# Shaping an antibody against a DUF3006 protein

The binder covers a short helix, the loop after it and neighbouring strands on a DUF3006 domain-containing protein from Halobacteriales.

Target: MTADGSNVADGRYTAVLDRFETTDGGEELAVLLLESGDEVVAERAIPTWRLPENARRQDAVLELALRNGYVVSMTYDPETTERRTEEAQSRFDRLAERPGEESGDGNGKS

Starting antibody Fv: VH: QVQLKQSGPGLVQPSQSLSITCTVSGFSSKDYEDHWVRQSPGKGLEWLGVIYSGGSKKYNTPFTSRLSINKDNSKSQVFFKMNSLQSNDTAIYYCARLVYSEEEDIWYWGQGTLVTVSA VL: DILLTQSPVILSVSPGERVSFSCRASQSVIMEFHWYQQRTNGSPRLLIKYATILESGIPSRFSGSGSGTDFTLSINSVESEDIADYYCQQGYKKPLTFGAGTKLELK

Folding the sequences together gives this model.
């Protein structure tokens, strides 16, 4: 049956590409966070090359379908992706008093 | 219904080039990939490469120097070309289209093209 | 490249029997695993996708199980139309690779 890492029902979900991981064999996986309402309810890892080509980036928003606990389809949502990116940038700009950081020292400031 | 129809020559002389055209009919989404697979007595089923709807490509490493996949969107055609054929390239060559959809992704296969490279 | 090892090479069964096809991957492919049928003179026909999901239009007597490295295709009551070669395929890592196949024949 389905792998037991998350007990979520089959159906459609909004998902966010959270990160990429590289296996010991050099294969790149995309880690998708499945959302229900305002909460992350599950995590799924799939090979990056299985994603639609234009969705292979961090914070991409997708609509996906789950069957037997596994991802069987994905559709990239560029409009929501742009909206969420703009909202996150605006939040960061309000917290930061100076634009951008120079290389080297920038990583230590938060 | 999406259908893939293949054309191209059946008999090829050693060191010549192979060309196969895959014509796709029926309605499909803008999100798809066209793959090529061959089936030979020596190596069975073998993935050769892919062309994406936007035109980018990836080939299986042993074939990179002699394989070229192209397409013509206005004619709904995908072109497979392989140079420098030898007798161990005798195989049935297939095109296959992966179509992304909201419910699930769907594969469609061509009928295959038998290619014989005379010894 | 990920090697898929199918066993046995040939399955001989009587009509109505249950049959199972085995495929082992040389490394985990998670659920990126598929089963195909190929009848004489036919193209490969997808039966099972993502290890367990029956493709639309495939009879319910077909089922798939497994994850990671060990996968099984089952037919719960073999019919004469099921005489064919059966192949496993992984989609986890490029190049995509196939098993060598198992031939199903009737006794």
């Amino acid at each position: 049956m389905t792998a037991d890492g998350s007990n979520v029902a089959d159906g459609r979900y909004t998902a966010v590409l959270d990160r990429f991981e590289t296996t010991d064999g050099g294969e790149e996986l995309a880690v998708l966070l499945l959302e229900s309402g305002d909460e992350v309810v599950a995590e799924r890892a799939i090979p990056t090359w299985r994603l639609p080509e234009n969705a292979r980036r961090q914070d991409a928003v997708l609509e996906l379908a789950l069957r037997n606990g596994y991802v069987v389809s994905m559709t990239y949502d560029p409009e929501t992706t742009e909206r969420r990116t703009e909202e996150a940038q605006s939040r960061f700009d309000r917290l930061a008093e100076r634009p951008g950081e120079e290389s080297g020292d920038g990583n230590g400031k938060s | 219904q999406v259908q893939l129809k293949q054309s191209g020559p059946g008999l090829v002389q050693p060191s010549q080039s192979l060309s196969i055209t895959c014509t796709v009919s029926g309605f499909s989404s803008k999100d798809y990939e066209d793959h090529w697979v061959r089936q030979s007595p020596g190596k069975g089923l073998e993935w050769l490469g892919v062309i994406y709807s936007g035109g980018s490509k990836k080939y299986n490493t042993p074939f990179t120097s002699r394989l070229s996949i192209n397409k013509d969107n206005s004619k709904s055609q995908v072109f497979f070309k392989m140079n420098s054929l030898q007798s161990n390239d005798t195989a049935i060559y297939y095109c296959a289209r992966l179509v992304y959809s909201e419910e699930e992704d769907i594969w469609y296969w061509g009928q295959g093209t038998l290619v014989t490279v005379s010894a | 490249d990920i090697l898929l090892t199918q066993s046995p090479v040939i399955l001989s069964v009587s009509p109505g029997e249950r049959v199972s096809f085995s495929c082992r991957a040389s490394q985990s492919v998670i659920m990126e695993f598929h089963w195909y049928q190929q009848r004489t003179n036919g193209s490969p026909r997808l039966l099972i996708k993502y290890a367990t999901i029956l493709e639309s239009g495939i009879p319910s007597r077909f089922s798939g199980s497994g994850s990671g490295t060990d996968f099984t295709l089952s037919i719960n009551s073999v019919e004469s139309e099921d005489i064919a070669d059966y192949y496993c395929q992984q989609g986890y890592k490029k190049p995509l690779t196939f098993g060598a196949g198992t031939k199903l024949e009737l006794k």

All structures and outcomes here are model predictions, untested by experiment. Numbering is sequential along each chain. Binder residues are marked heavy or light; unmarked residues are the target's. Each mutant builds on the working design, the best so far.

## Mutant 1

Light E32 touches P47, salt-bridges R50 and hydrogen-bonds Y70; light T52 hydrogen-bonds N68. Light E32F with T52G: keep or toss?

Result: Toss; predicted binding worsens greatly. The model cannot place the binder confidently. Losing these polar anchors is a plausible cause.

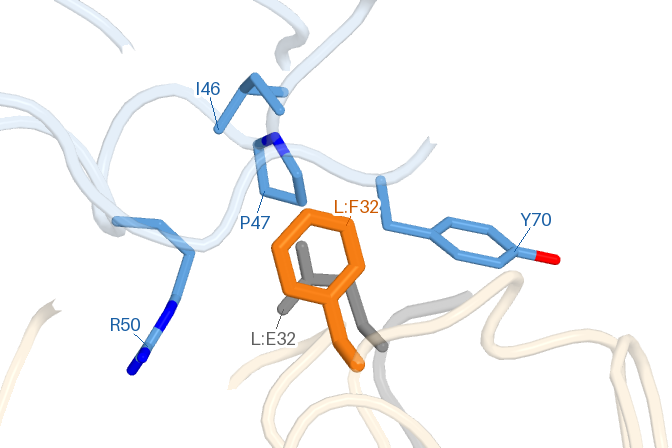
Light E32F near P47, R50 and Y70, with the old side chain gray, the new orange and target residues blue. Each close-up shows one of several predicted models, with close polar atoms joined by dashes; the description keeps to bonds found in a majority of the models.

## Mutant 2

Light G91 and Y92 hydrogen-bond W49 through their backbones, and the tyrosine contacts E27, L29 and P47. Does the light G91F, Y92F mutant hold on more tightly?

Result: Seemingly not; its modelled grip loosens. Light F92 preserves the tyrosine's contacts, while light F91 presses against W49 and R50, perhaps crowding them.

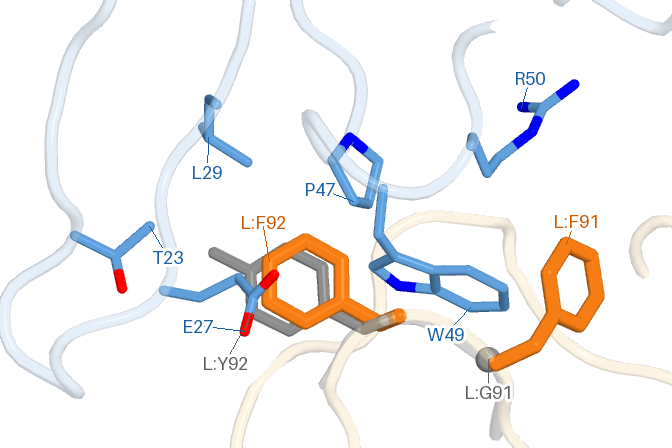
Light G91F and Y92F near target E27, P47, W49 and R50.

## Mutant 3

Heavy Y52 grazes E53 and R56; heavy G54 makes no lasting contact. Do heavy Y52F and G54L leave less affinity than the working design has?

Result: No, predicted affinity rises, and both carry forward. Heavy F52 settles against E53 and R56. Heavy L54 contacts E53 and N54, its backbone hydrogen-bonding E53. Fuller coverage of this loop probably helps.

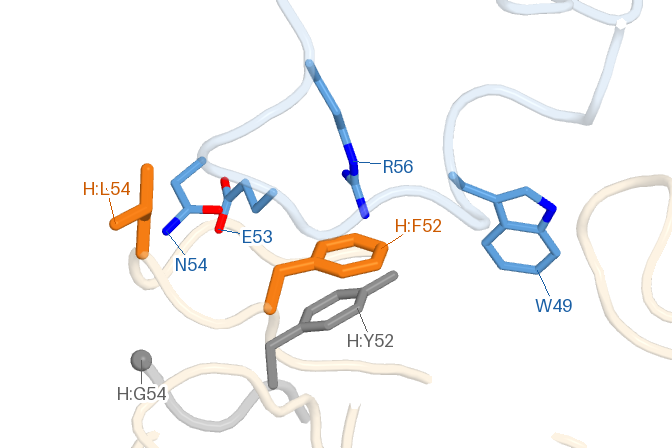
Heavy Y52F and G54L near target E53, N54 and R56.

## Mutant 4

Light I30 rests on Y70; light K93 salt-bridges E27. Weaker or stronger: the binder with light I30F and K93R?

Result: Weaker, by prediction. The arginine keeps the bridge and hydrogen-bonds G25's backbone, but the phenylalanine loses Y70, possibly the greater cost.

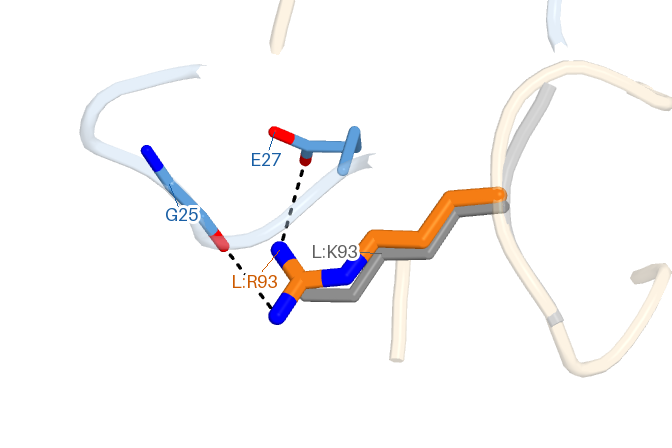
Light K93R near target G25 and E27.

## Mutant 5

Heavy S53 and G55 only brush E53. Are heavy S53N and G55F a help, a hindrance or neither?

Result: Neither, really; predicted binding is similar, so the working design stands. The asparagine's backbone hydrogen-bonds E53 without evident benefit, and the phenylalanine hardly engages.

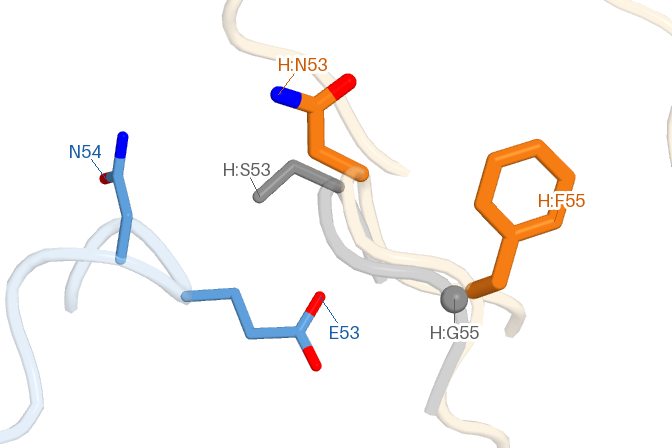
Heavy S53N and G55F near target E53 and N54.

## Mutant 6

Light Y50 hydrogen-bonds R50 and lies against it, Y70 and V72; light I53 contacts R67 and V72. Light Y50L with I53V: keep or toss?

Result: Toss; computed binding falls sharply. The valine retains both contacts, but the leucine loses Y70 and the hydrogen bond. Y70 also loses its light I30 contact and light E32 hydrogen bond, suggesting that light Y50 organizes this patch.

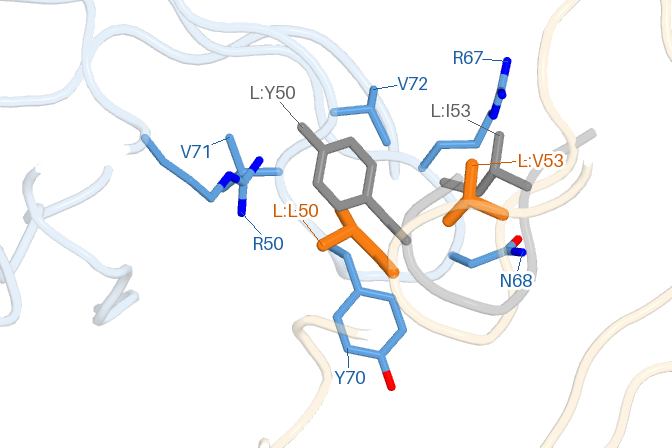
Light Y50L and I53V near target R50, R67, Y70 and V72.

## Mutant 7

Heavy E33 salt-bridges R56; light E32 engages P47, R50 and Y70. Does the heavy E33D, light E32L mutant grip more tightly?

Result: Seemingly not; its predicted hold weakens. The shorter aspartate finds no stable partner, and the leucine retains only P47. Losing both salt bridges likely contributes.

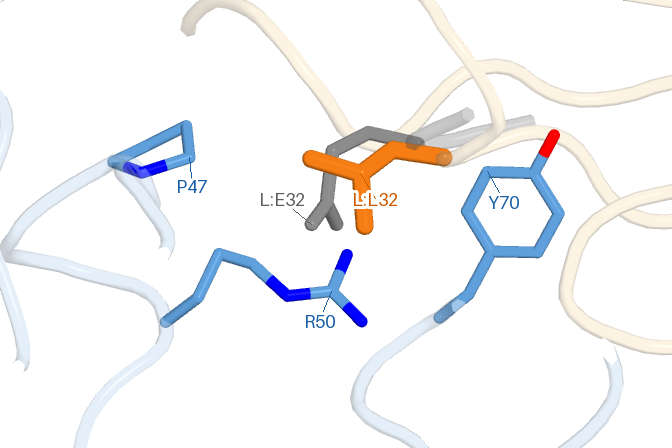
Light E32L near target P47, R50 and Y70.

## Mutant 8

Heavy F52 contacts E53 and R56; light K94 lies against W49. Do heavy F52Y and light K94Q reduce affinity?

Result: No, predicted affinity is about the same, and the working design stays. Both positions retain their contacts, so either aromatic ring appears acceptable at heavy 52.

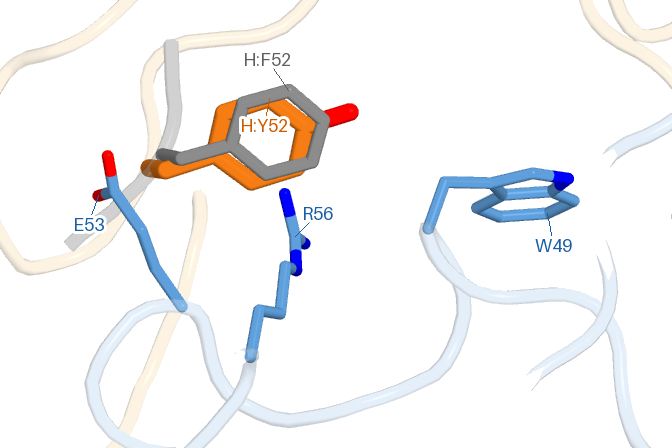
Heavy F52Y near target W49, E53 and R56.

## Mutant 9

Heavy E104 salt-bridges R67; heavy D105 touches S73. Weaker or stronger with heavy E104S and D105Y?

Result: Weaker, the model predicts. The serine gives up the bridge. The tyrosine contacts S73 and M74 and hydrogen-bonds R50's backbone, but heavy Y100 loses its own bond there, so compensation seems limited.

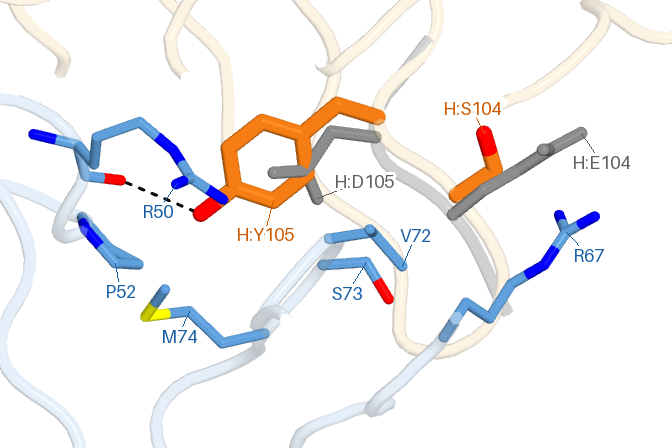
Heavy E104S and D105Y near target R50, R67, S73 and M74.

## Mutant 10

Heavy E33 pairs with R56, and heavy E102's backbone hydrogen-bonds S73. Do heavy E33K and E102R help, hinder or neither?

Result: They help predicted binding and carry forward. The lysine hydrogen-bonds W49's backbone, the arginine's backbone adds a bond to R12, and heavy Y100 engages R50 and L51 further. These gains may outweigh the lost bridge and the like charge near R12.

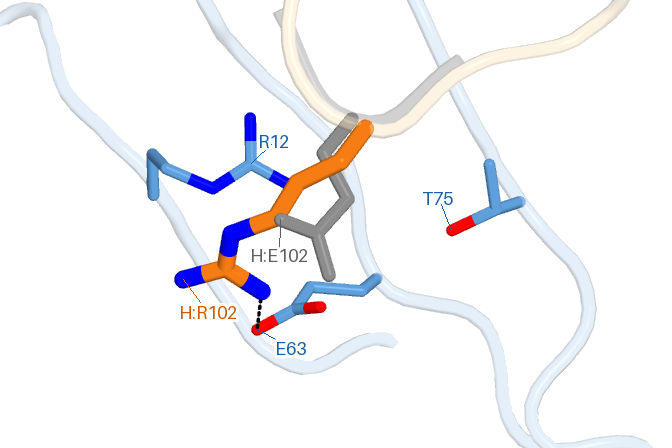
Heavy E102R near target R12, E63 and T75.

## Mutant 11

Heavy Y100 hydrogen-bonds the R50 and L51 backbones; light K93 engages G25 and E27. Heavy Y100F with light K93R: keep or toss?

Result: Toss; modelled binding worsens. The arginine preserves the lysine's contacts, while the phenylalanine, lacking a hydroxyl, loses both hydrogen bonds. That probably matters, though light Q27 also loses its bond to E27.

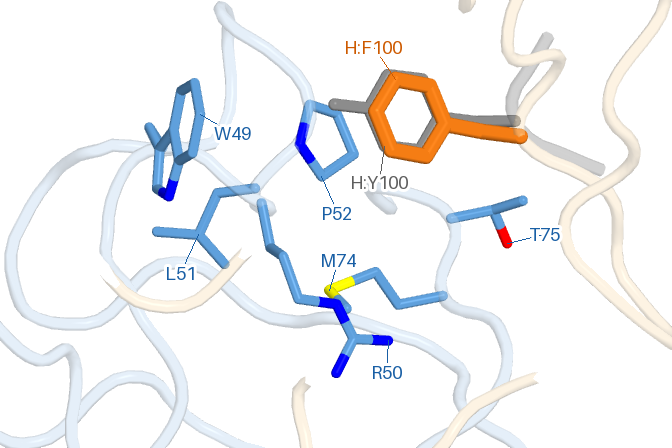
Heavy Y100F near target R50, L51 and P52.

## Mutant 12

Heavy F52 spans E53 and R56; light G91's backbone hydrogen-bonds W49. Does the heavy F52L, light G91V mutant hold on more tightly?

Result: Seemingly not; its computed grip slackens. The leucine loses R56, and the valine touches W49 without the hydrogen bond. Either loss could be responsible.

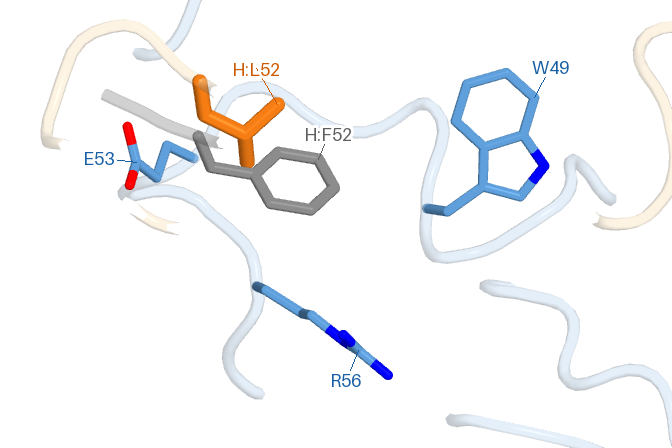
Heavy F52L near target W49, E53 and R56.

## Mutant 13

Heavy S101 skims S73, M74 and T75; light K94 contacts W49. Do heavy S101T and light K94L leave less affinity?

Result: No, more is predicted, and both carry forward. The threonine's backbone hydrogen-bonds S73, and the leucine offers W49 a nonpolar partner that plausibly suits its ring. Heavy D31 and K33 gain bonds to E53 and R50 respectively, though other contacts lapse.

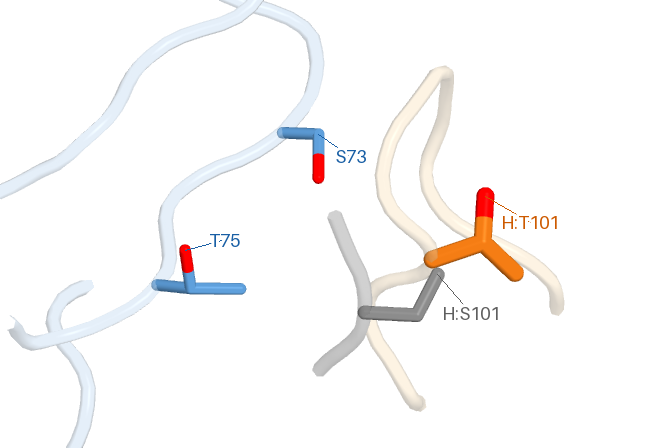
Heavy S101T near target S73 and T75.

## Mutant 14

Heavy D31 touches P52 and hydrogen-bonds E53's backbone; light G91 hydrogen-bonds W49. Weaker or stronger with heavy D31Q and light G91A?

Result: Weaker, by prediction. The glutamine touches P52 and T75 but loses the E53 bond. The alanine keeps its bond and presses on W49, which loses heavy F52, perhaps through crowding.

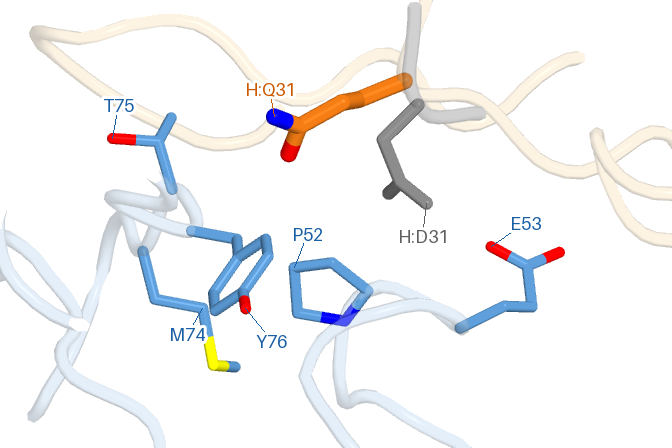
Heavy D31Q near target P52, E53 and T75.

## Mutant 15

Heavy F52 contacts W49, E53 and R56; heavy L98 lies against W49. What is the verdict on heavy F52I with L98E: help, hindrance or neither?

Result: A large hindrance to predicted binding. The isoleucine retains only E53. The glutamate still touches W49, where burying a charge is probably costly.

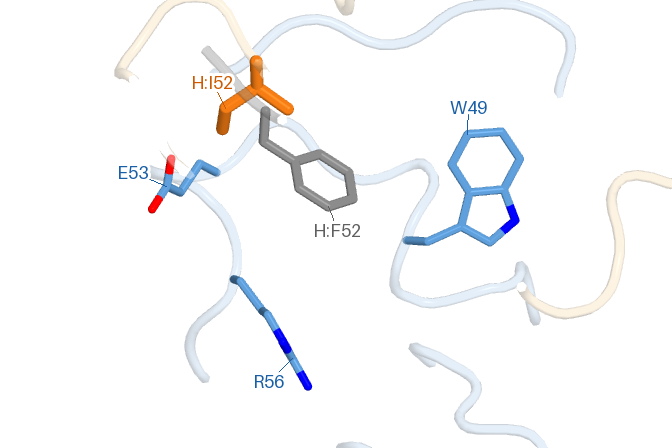
Heavy F52I near target W49, E53 and R56.

## What the target wants

Mutant 13 is the best design, predicted to bind far better than the start. It carries heavy E33K, Y52F, G54L, S101T and E102R, plus light K94L.

Final design: VH: QVQLKQSGPGLVQPSQSLSITCTVSGFSSKDYKDHWVRQSPGKGLEWLGVIFSLGSKKYNTPFTSRLSINKDNSKSQVFFKMNSLQSNDTAIYYCARLVYTREEDIWYWGQGTLVTVSA VL: DILLTQSPVILSVSPGERVSFSCRASQSVIMEFHWYQQRTNGSPRLLIKYATILESGIPSRFSGSGSGTDFTLSINSVESEDIADYYCQQGYKLPLTFGAGTKLELK

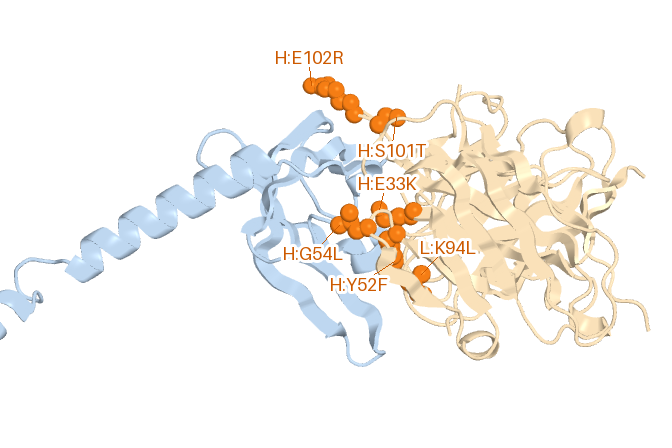
The final complex, with the target pale blue, the binder pale orange and substituted side chains as orange spheres.

Because the substitutions come in pairs, single-position preferences are inferences. Around W49, the predictions favor leucines at heavy 98 and light 94, with glycine at light 91. At R50 and Y70, they favor acidic light E32, aromatic light Y50 and aliphatic light I30, with heavy Y100 hydrogen-bonding the helix backbone.

Along the loop from P52 to R56, they favor an aromatic ring at heavy 52, leucine at heavy 54 and aspartate at heavy 31. Heavy T101 suits the strand at S73, and acidic heavy E104 complements R67. Heavy K33 and R102 are favored together despite nearby target arginines, so charge alone is a poor guide.

The predictions discourage enlarging light 91, placing an acid at heavy 98, replacing the rings at heavy 52 or light 50 with aliphatic side chains, and removing the acids that pair with R50 and R67.